# Changing a minibinder against adenylosuccinate synthase

The target was adenylosuccinate synthase from Enterobacterales.

Target sequence: MTHAELNDIARRWLLRAESARGPGCKIALNEVGAVGDSERADAWGYRWGWRGGSVLVEVKVSRSDFLRDKHKPHRQRGGLGDYRYYMCPEGIINISDLPDRWGLLWVNKRGHVKLVAGHICCLVGNSWGGNRDLIYAWQHEVDMDVERGLLAYMLHRVGDPDALLQEQRAYLRENARQANKINELEQHRRDDSHTIYRLRRELARHSIPDPTQGNDLLSIFP

Starting binder: SSERKFLVQFSKILYEVSDDPDGPSEEEIEEILRELESLAKELGMSPEFAEKYLDKGRSILRSLR

Structure prediction before any mutation:
């Protein structure tokens, strides 16, 4: 399983609902970092509300890759993600390998994600609100200026959100018009075919040779 | 901090138990709480801190039954 495949799986997991053992992020992105930052997160997502915050997923495809990452100096303070996870193929990283407050996601050969450890594990029992202290114990000290810059950069790339939404609505309206036009043309074609069939039956009933005999209807029309 | 370490370990244990579709028995609940109490003592947690989270753990574990 390649790093790129795991990156896409991580982005989709970030959007996964809490009822399905995901963080329920409202947005999720791959290969993100602030302008001028040399490091990019493999996947990053954000959810608002009291269980909210940013969620970082770092993908590791080999144990040697994990061991190199674990020793990086910036892993001690700052960086992205209120909550941080490693994602790997099952068996490469185990719970005992994790740095403090890092979670773990295993991906099987079919691409299914298993939550092994992390703040989402605290969503147990009848009232998740009562588990707030447990959830917050997993939090890291995020560099808020870096995350603010990341969000501002993404908004900058989008430009005017209202103009973008208006353009999208225009595209959807045009797609609907084209779909309706196709349906109309197909109905006319079916109606024509039905009429030709009926007329052929009438010609045969009166022993009149069919003038279209042997013709492909497409060959008659240019 | 030792408090964060306890809470993280606490949450891992609760999650492991919550995956059991049968839920924990009363005996399993008491065994888990004894393990958590031992961890709190090992980490030097105050009796007030330990009692608070043992009470919370009992409540959560009973809700899984």
């Amino acid at each position: 399983m390649t790093h790129a495949e795991l990156n896409d799986i991580a982005r989709r997991w970030l959007l996964r609902a809490e009822s399905a053992r995901g963080p329920g992020c409202k947005i999720a992105l791959n290969e993100v970092g602030a302008v001028g930052d040399s490091e990019r997160a493999d996947a990053w997502g954000y959810r608002w509300g009291w269980r909210g915050g940013s969620v970082l997923v770092e993908v590791k495809v080999s144990r040697s890759d994990f061991l190199r990452d674990k020793h990086k100096p910036h892993r001690q303070r700052g960086g992205l993600g209120d909550y941080r996870y490693y994602m790997c193929p099952e068996g490469i990283i185990n719970i005992s390998d994790l740095p403090d407050r890092w979670g773990l996601l295993w991906v099987n050969k079919r691409g299914h994600v298993k939550l092994v450890a992390g703040h989402i594990c605290c969503l147990v029992g009848n009232s998740w609100g009562g588990n707030r202290d447990l959830i917050y114990a997993w939090q890291h000290e995020v560099d808020m200026d870096v995350e603010r810059g990341l969000l501002a950069y993404m908004l900058h790339r989008v430009g005017d959100p209202d103009a973008l939404l208006q353009e999208q609505r225009a595209y959807l309206r045009e797609n609907a018009r084209q779909a309706n036009k196709i349906n109309e043309l197909e109905q006319h074609r079916r109606d024509d075919s039905h009429t030709i069939y009926r007329l052929r039956r009438e010609l045969a009933r009166h022993s009149i040779p069919d003038p279209t005999q042997g013709n492909d209807l497409l060959s008659i029309f240019p | 901090s030792s408090e964060r370490k306890f809470l993280v370990q606490f949450s891992k244990i609760l999650y492991e138990v919550s995956d059991d579709p049968d839920g924990p028995s009363e005996e399993e609940i008491e065994e888990i709480l004894r393990e958590l109490e031992s961890l709190a003592k090992e980490l030097g947690m105050s009796p007030e801190f330990a009692e608070k989270y043992l009470d919370k753990g009992r409540s959560i574990l009973r809700s899984l039954r």

Every structure and outcome here was predicted, and nothing was measured.

Variant 1. Changing the binder's F to Y at position 10 and Y to N at position 53 was predicted to impair binding greatly. In the starting design, F10 in helix 1 rested on target L134, and Y53 in helix 3 hydrogen-bonded to target D133. The shorter asparagine might not reach that partner, but the variant could not be placed reliably on the target. The start remained the running best.

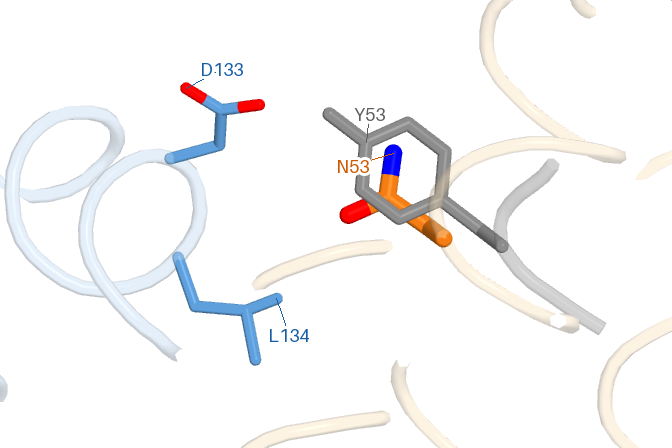
Y to N at position 53 near target D133 and L134, with the old side chain gray, the new one orange and target residues blue. The close-ups each come from a single predicted structure, whose polar contacts are dashed; a bond that most other predictions lack is treated as absent in the text.

Variant 2. D to I at position 19, Y to F at position 53 and K to I at position 56 were predicted to impair binding severely. No dependable complex emerged. The changes removed the polar groups that had bonded to target R21, D133 and the G130 backbone, respectively, and hydrocarbon side chains cannot replace such bonds.

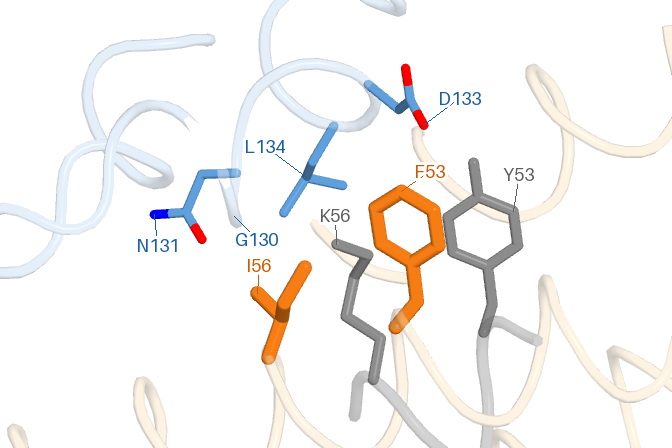
Y to F at position 53 and K to I at position 56, near target G130, N131 and D133.

Variant 3. V to Y at position 8 with I to Q at position 60 was predicted to impair binding sharply. Binder V8 had nestled against target A137 and W138, while I60 only grazed the target. Tyrosine may have been too bulky for that spot, though its placement was uncertain.

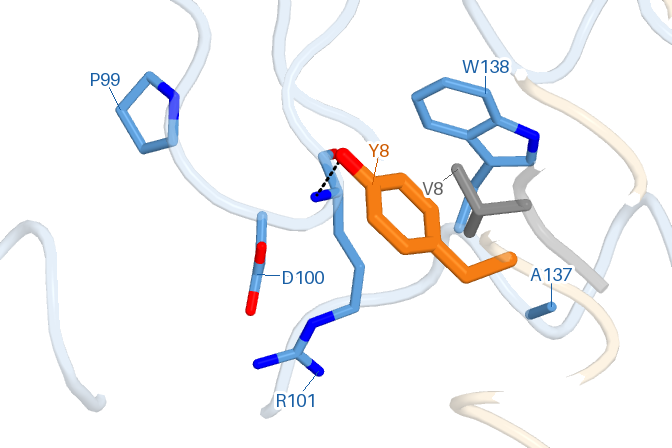
V to Y at position 8, near target R101, A137 and W138.

Variant 4. R to Q at position 4, Y to F at position 15 and E to A at position 37 greatly impaired predicted binding. Binder Q4 kept a hydrogen bond to the target backbone at A137 but lost the one at Q139. Lacking a hydroxyl, F15 lost the bond to target L115's backbone, and its contact with V116 went too. Position 37 made no lasting contact either way, so the missing bonds were a plausible cause.

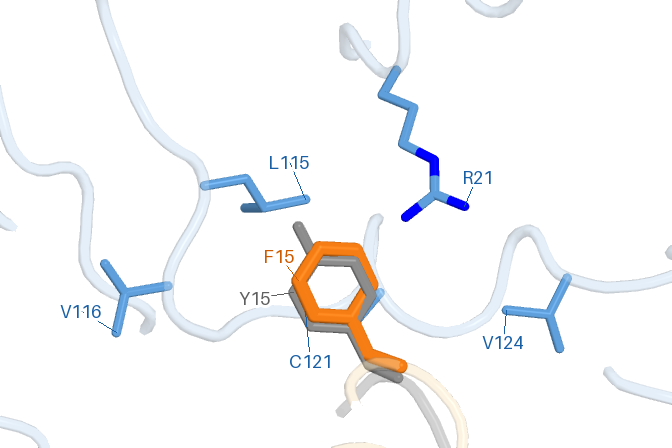
Y to F at position 15, near target R21, L115, V116 and C121.

Variant 5. F to A at position 10 and K to F at position 56 were predicted to impair binding heavily. The binder found no convincing fit. Alanine removed the ring that had covered target L134, and phenylalanine could not donate lysine's hydrogen bond to target G130.

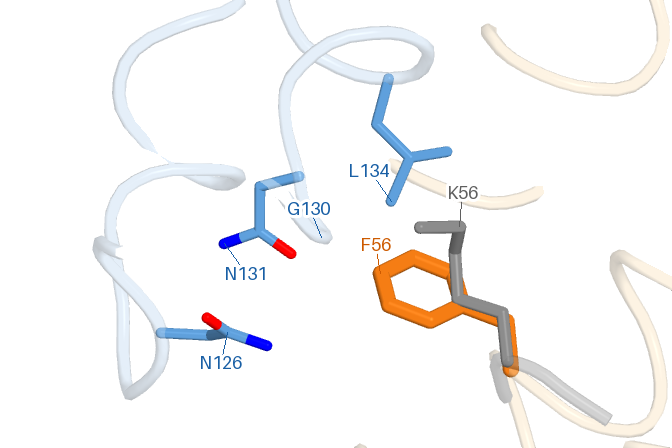
K to F at position 56, near target G130, N131 and L134.

Variant 6. With R to P at position 4, D to E at position 19 and Y to F at position 53, predicted binding was severely impaired. The complex was too uncertain to inspect. Proline may have disturbed helix 1, and binder F53 lacked the hydroxyl for target D133, whereas E19 at least preserved the charge.

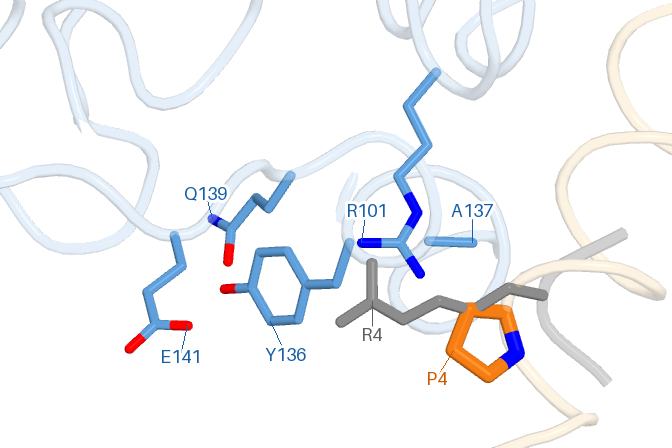
R to P at position 4, near target R101, A137 and Q139.

Variant 7. V to L at position 8, D to W at position 19 and K to Y at position 56 were predicted to impair binding greatly. Added bulk, or loss of the salt bridge between binder D19 and target R21, could have been responsible, but no trustworthy arrangement was available to check.

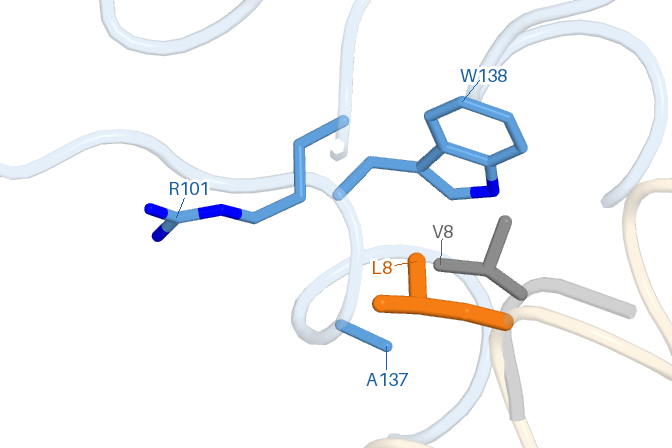
V to L at position 8, near target R101, A137 and W138.

Variant 8. Combining L to H at position 7, F to I at position 10 and Y to R at position 53 sharply impaired predicted binding. Binder L7 and F10 had shared target L134, with L7 also touching A137. Polar histidine may have suited this hydrophobic patch poorly, although the new contacts remained unresolved.

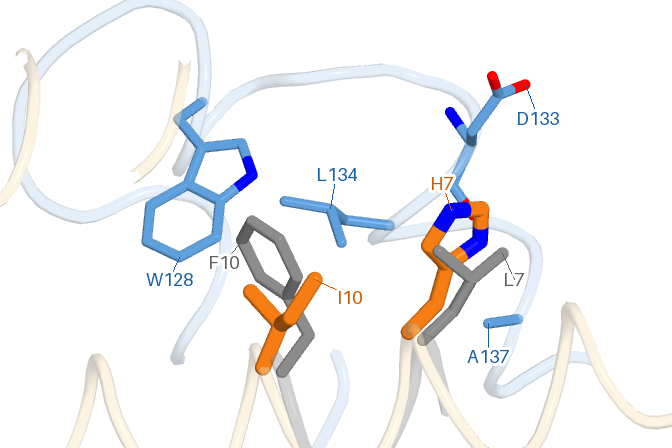
L to H at position 7 and F to I at position 10, near target L134 and A137.

Variant 9. Y to M at position 15 and S to W at position 63 were predicted to impair binding severely, leaving no reliable placement. Methionine gave up a ring that had lain against target R21, L115, V116 and C121. Tryptophan might also have crowded target G125 and N126, which serine had only brushed.

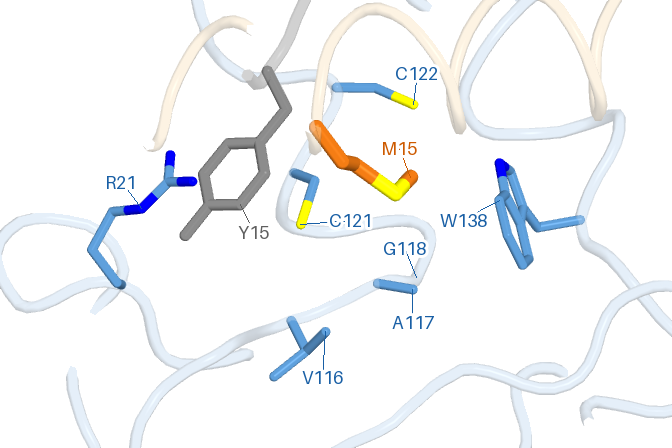
Y to M at position 15, near target R21, V116 and C121.

Variant 10. L to V at position 14, Y to F at position 15 and L to F at position 64 were predicted to improve binding. Binder F15 settled against target C121, C122, V124 and L134, F64 reached V124, and V14 made no consistent contact. Binder S11 exchanged its hydrogen bond to target W138 for packing. Better hydrophobic contact may have outweighed the lost hydrogen bonds. F15 had sat differently in variant 4, suggesting that its value depended on the accompanying changes. All three changes were carried forward as the running best.

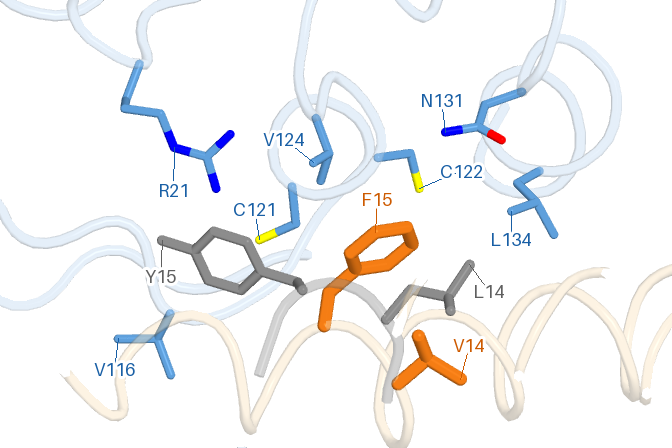
Y to F at position 15 and L to V at position 14, near target C121, C122, V124 and L134.

Variant 11. On this new background, R to Q at position 4, F to I at position 10 and I to T at position 60 were predicted to impair binding greatly. The binder shifted, bringing I10, V14 and T60 against target W128. That apparently did not compensate for F15 leaving target C122, V124 and L134, or for Q4 lacking the bond to target Q139.

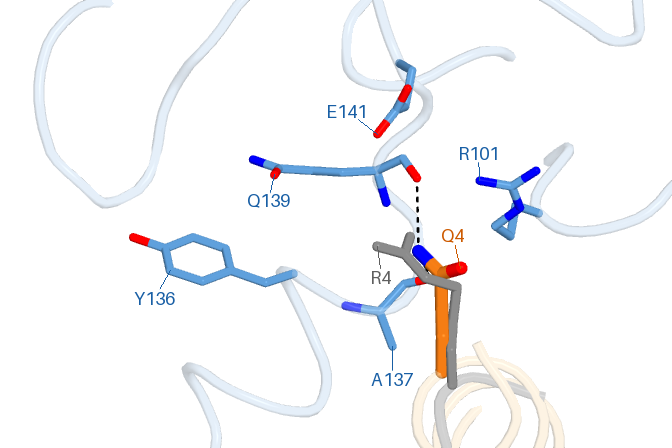
R to Q at position 4, near target R101, A137 and Q139.

Variant 12. R to H at position 4 and F to D at position 10 heavily impaired predicted binding. No credible complex was obtained. Aspartate would have put a charge beside hydrophobic target L134, and histidine probably lacked arginine's reach to the target backbone.

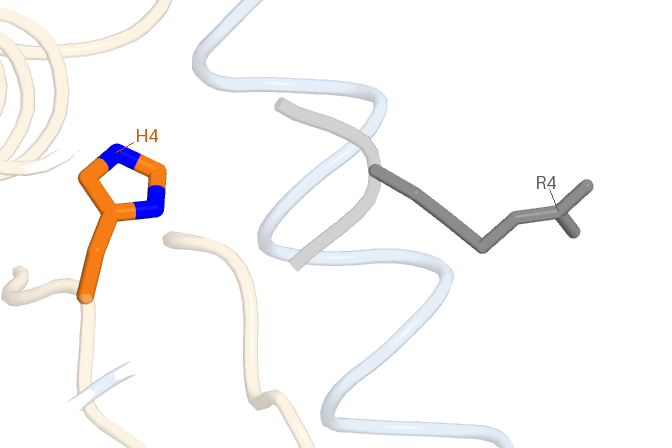
R to H at position 4, with the previous binder overlaid on the variant's pose.

Variant 13. F to I at position 10 with S to T at position 11 was predicted to impair binding sharply. Binder T11 touched target C122 and hydrogen-bonded to W138, but I10 lost its hold on L134. Binder F15 also left target V124 and L134, and F64 left V124. A local gain seemed to come at the cost of wider packing.

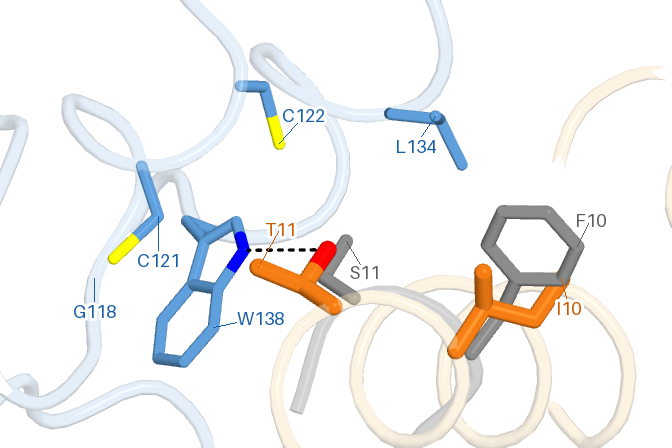
S to T at position 11 and F to I at position 10, near target C122, L134 and W138.

Variant 14. S to M at position 18 and L to V at position 36 were predicted to improve binding. In the loop after helix 1, binder S18 had only skimmed target R21, whereas the longer, nonpolar M18 lay against target L115, C121 and V124. Binder K56 gained a hydrogen bond to target N131, although F15 lost contact with V124 and L134. Position 36 had no stable target contact, making methionine the likelier contributor, but neither change was tested alone. Both were kept in the new running best.

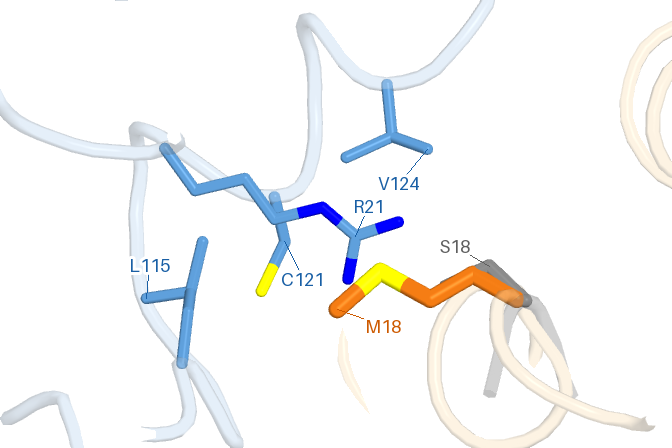
S to M at position 18, near target R21, L115, C121 and V124.

Variant 15. Y to F at position 53, K to R at position 56 and S to N at position 63 were predicted to impair binding. Binder R56 kept all of lysine's contacts, and N63 held none steadily. F53 lost the hydrogen bond and most of the contact with target D133, while M18 slipped off target L115 and C121. These losses apparently outweighed gains that included a salt bridge from binder R4 to target E141.

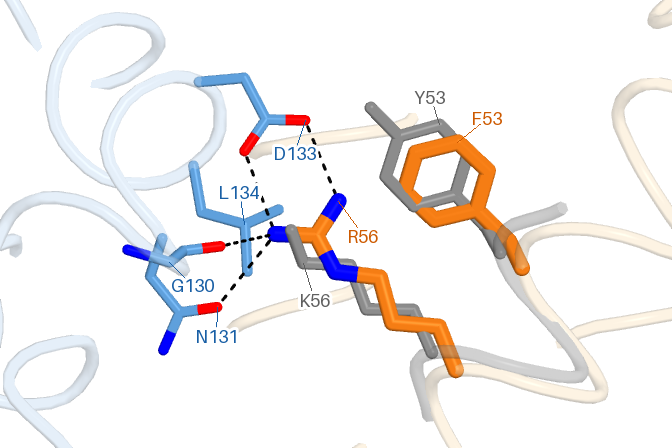
K to R at position 56 and Y to F at position 53, near target G130, N131 and D133.

Variant 16. L to V at position 7, F to W at position 10 and E to R at position 16 greatly impaired predicted binding. Binder V7 and W10 kept the same partners, but R16 lost the contact with target I95. Elsewhere, M18 left target V124, Y53 stopped packing against target D133, and K56 lost its bond to target G130. The altered side chain sizes may have unsettled the surrounding fit.

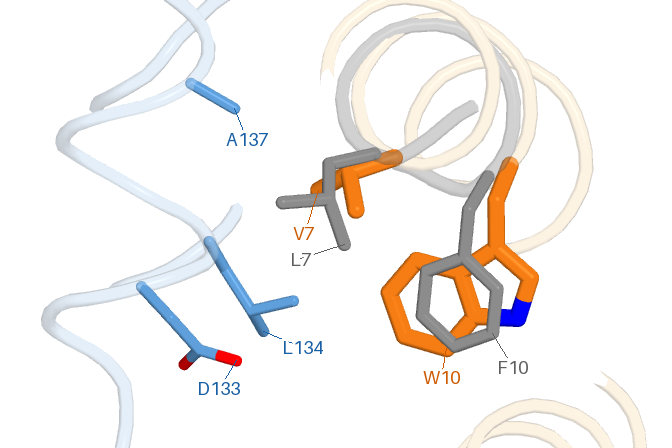
L to V at position 7 and F to W at position 10, near target D133, L134 and A137.

Variant 14 was the best overall and was predicted to bind far better than the start. It carried V14, F15, M18, V36 and F64.

Final binder: SSERKFLVQFSKIVFEVMDDPDGPSEEEIEEILREVESLAKELGMSPEFAEKYLDKGRSILRSFR

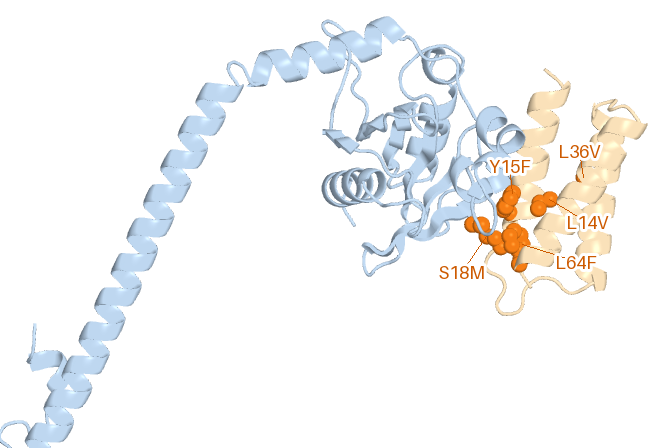
The final complex, with the target pale blue, the binder pale orange and the changed side chains as orange spheres.

The predictions favored a largely hydrophobic face on binder helix 1, with L7 and F10 on target L134, and compact V8 and S11 against target W138. Binder K12 and E16 leaned on target I95. An aromatic F15, alongside V14 and F64, and a long nonpolar M18 extended this face over target L115, C121, C122 and V124.

Around that core, the predictions favored matched polar partners: binder R4 with target D100, acidic D19 with target R21, the Y53 hydroxyl with target D133, and basic K56 with target G130, N131 and D133. They disfavored variants that stripped these groups, replaced L7 or F10, or enlarged V8. Because changes always came in combination, each positional preference remained an inference.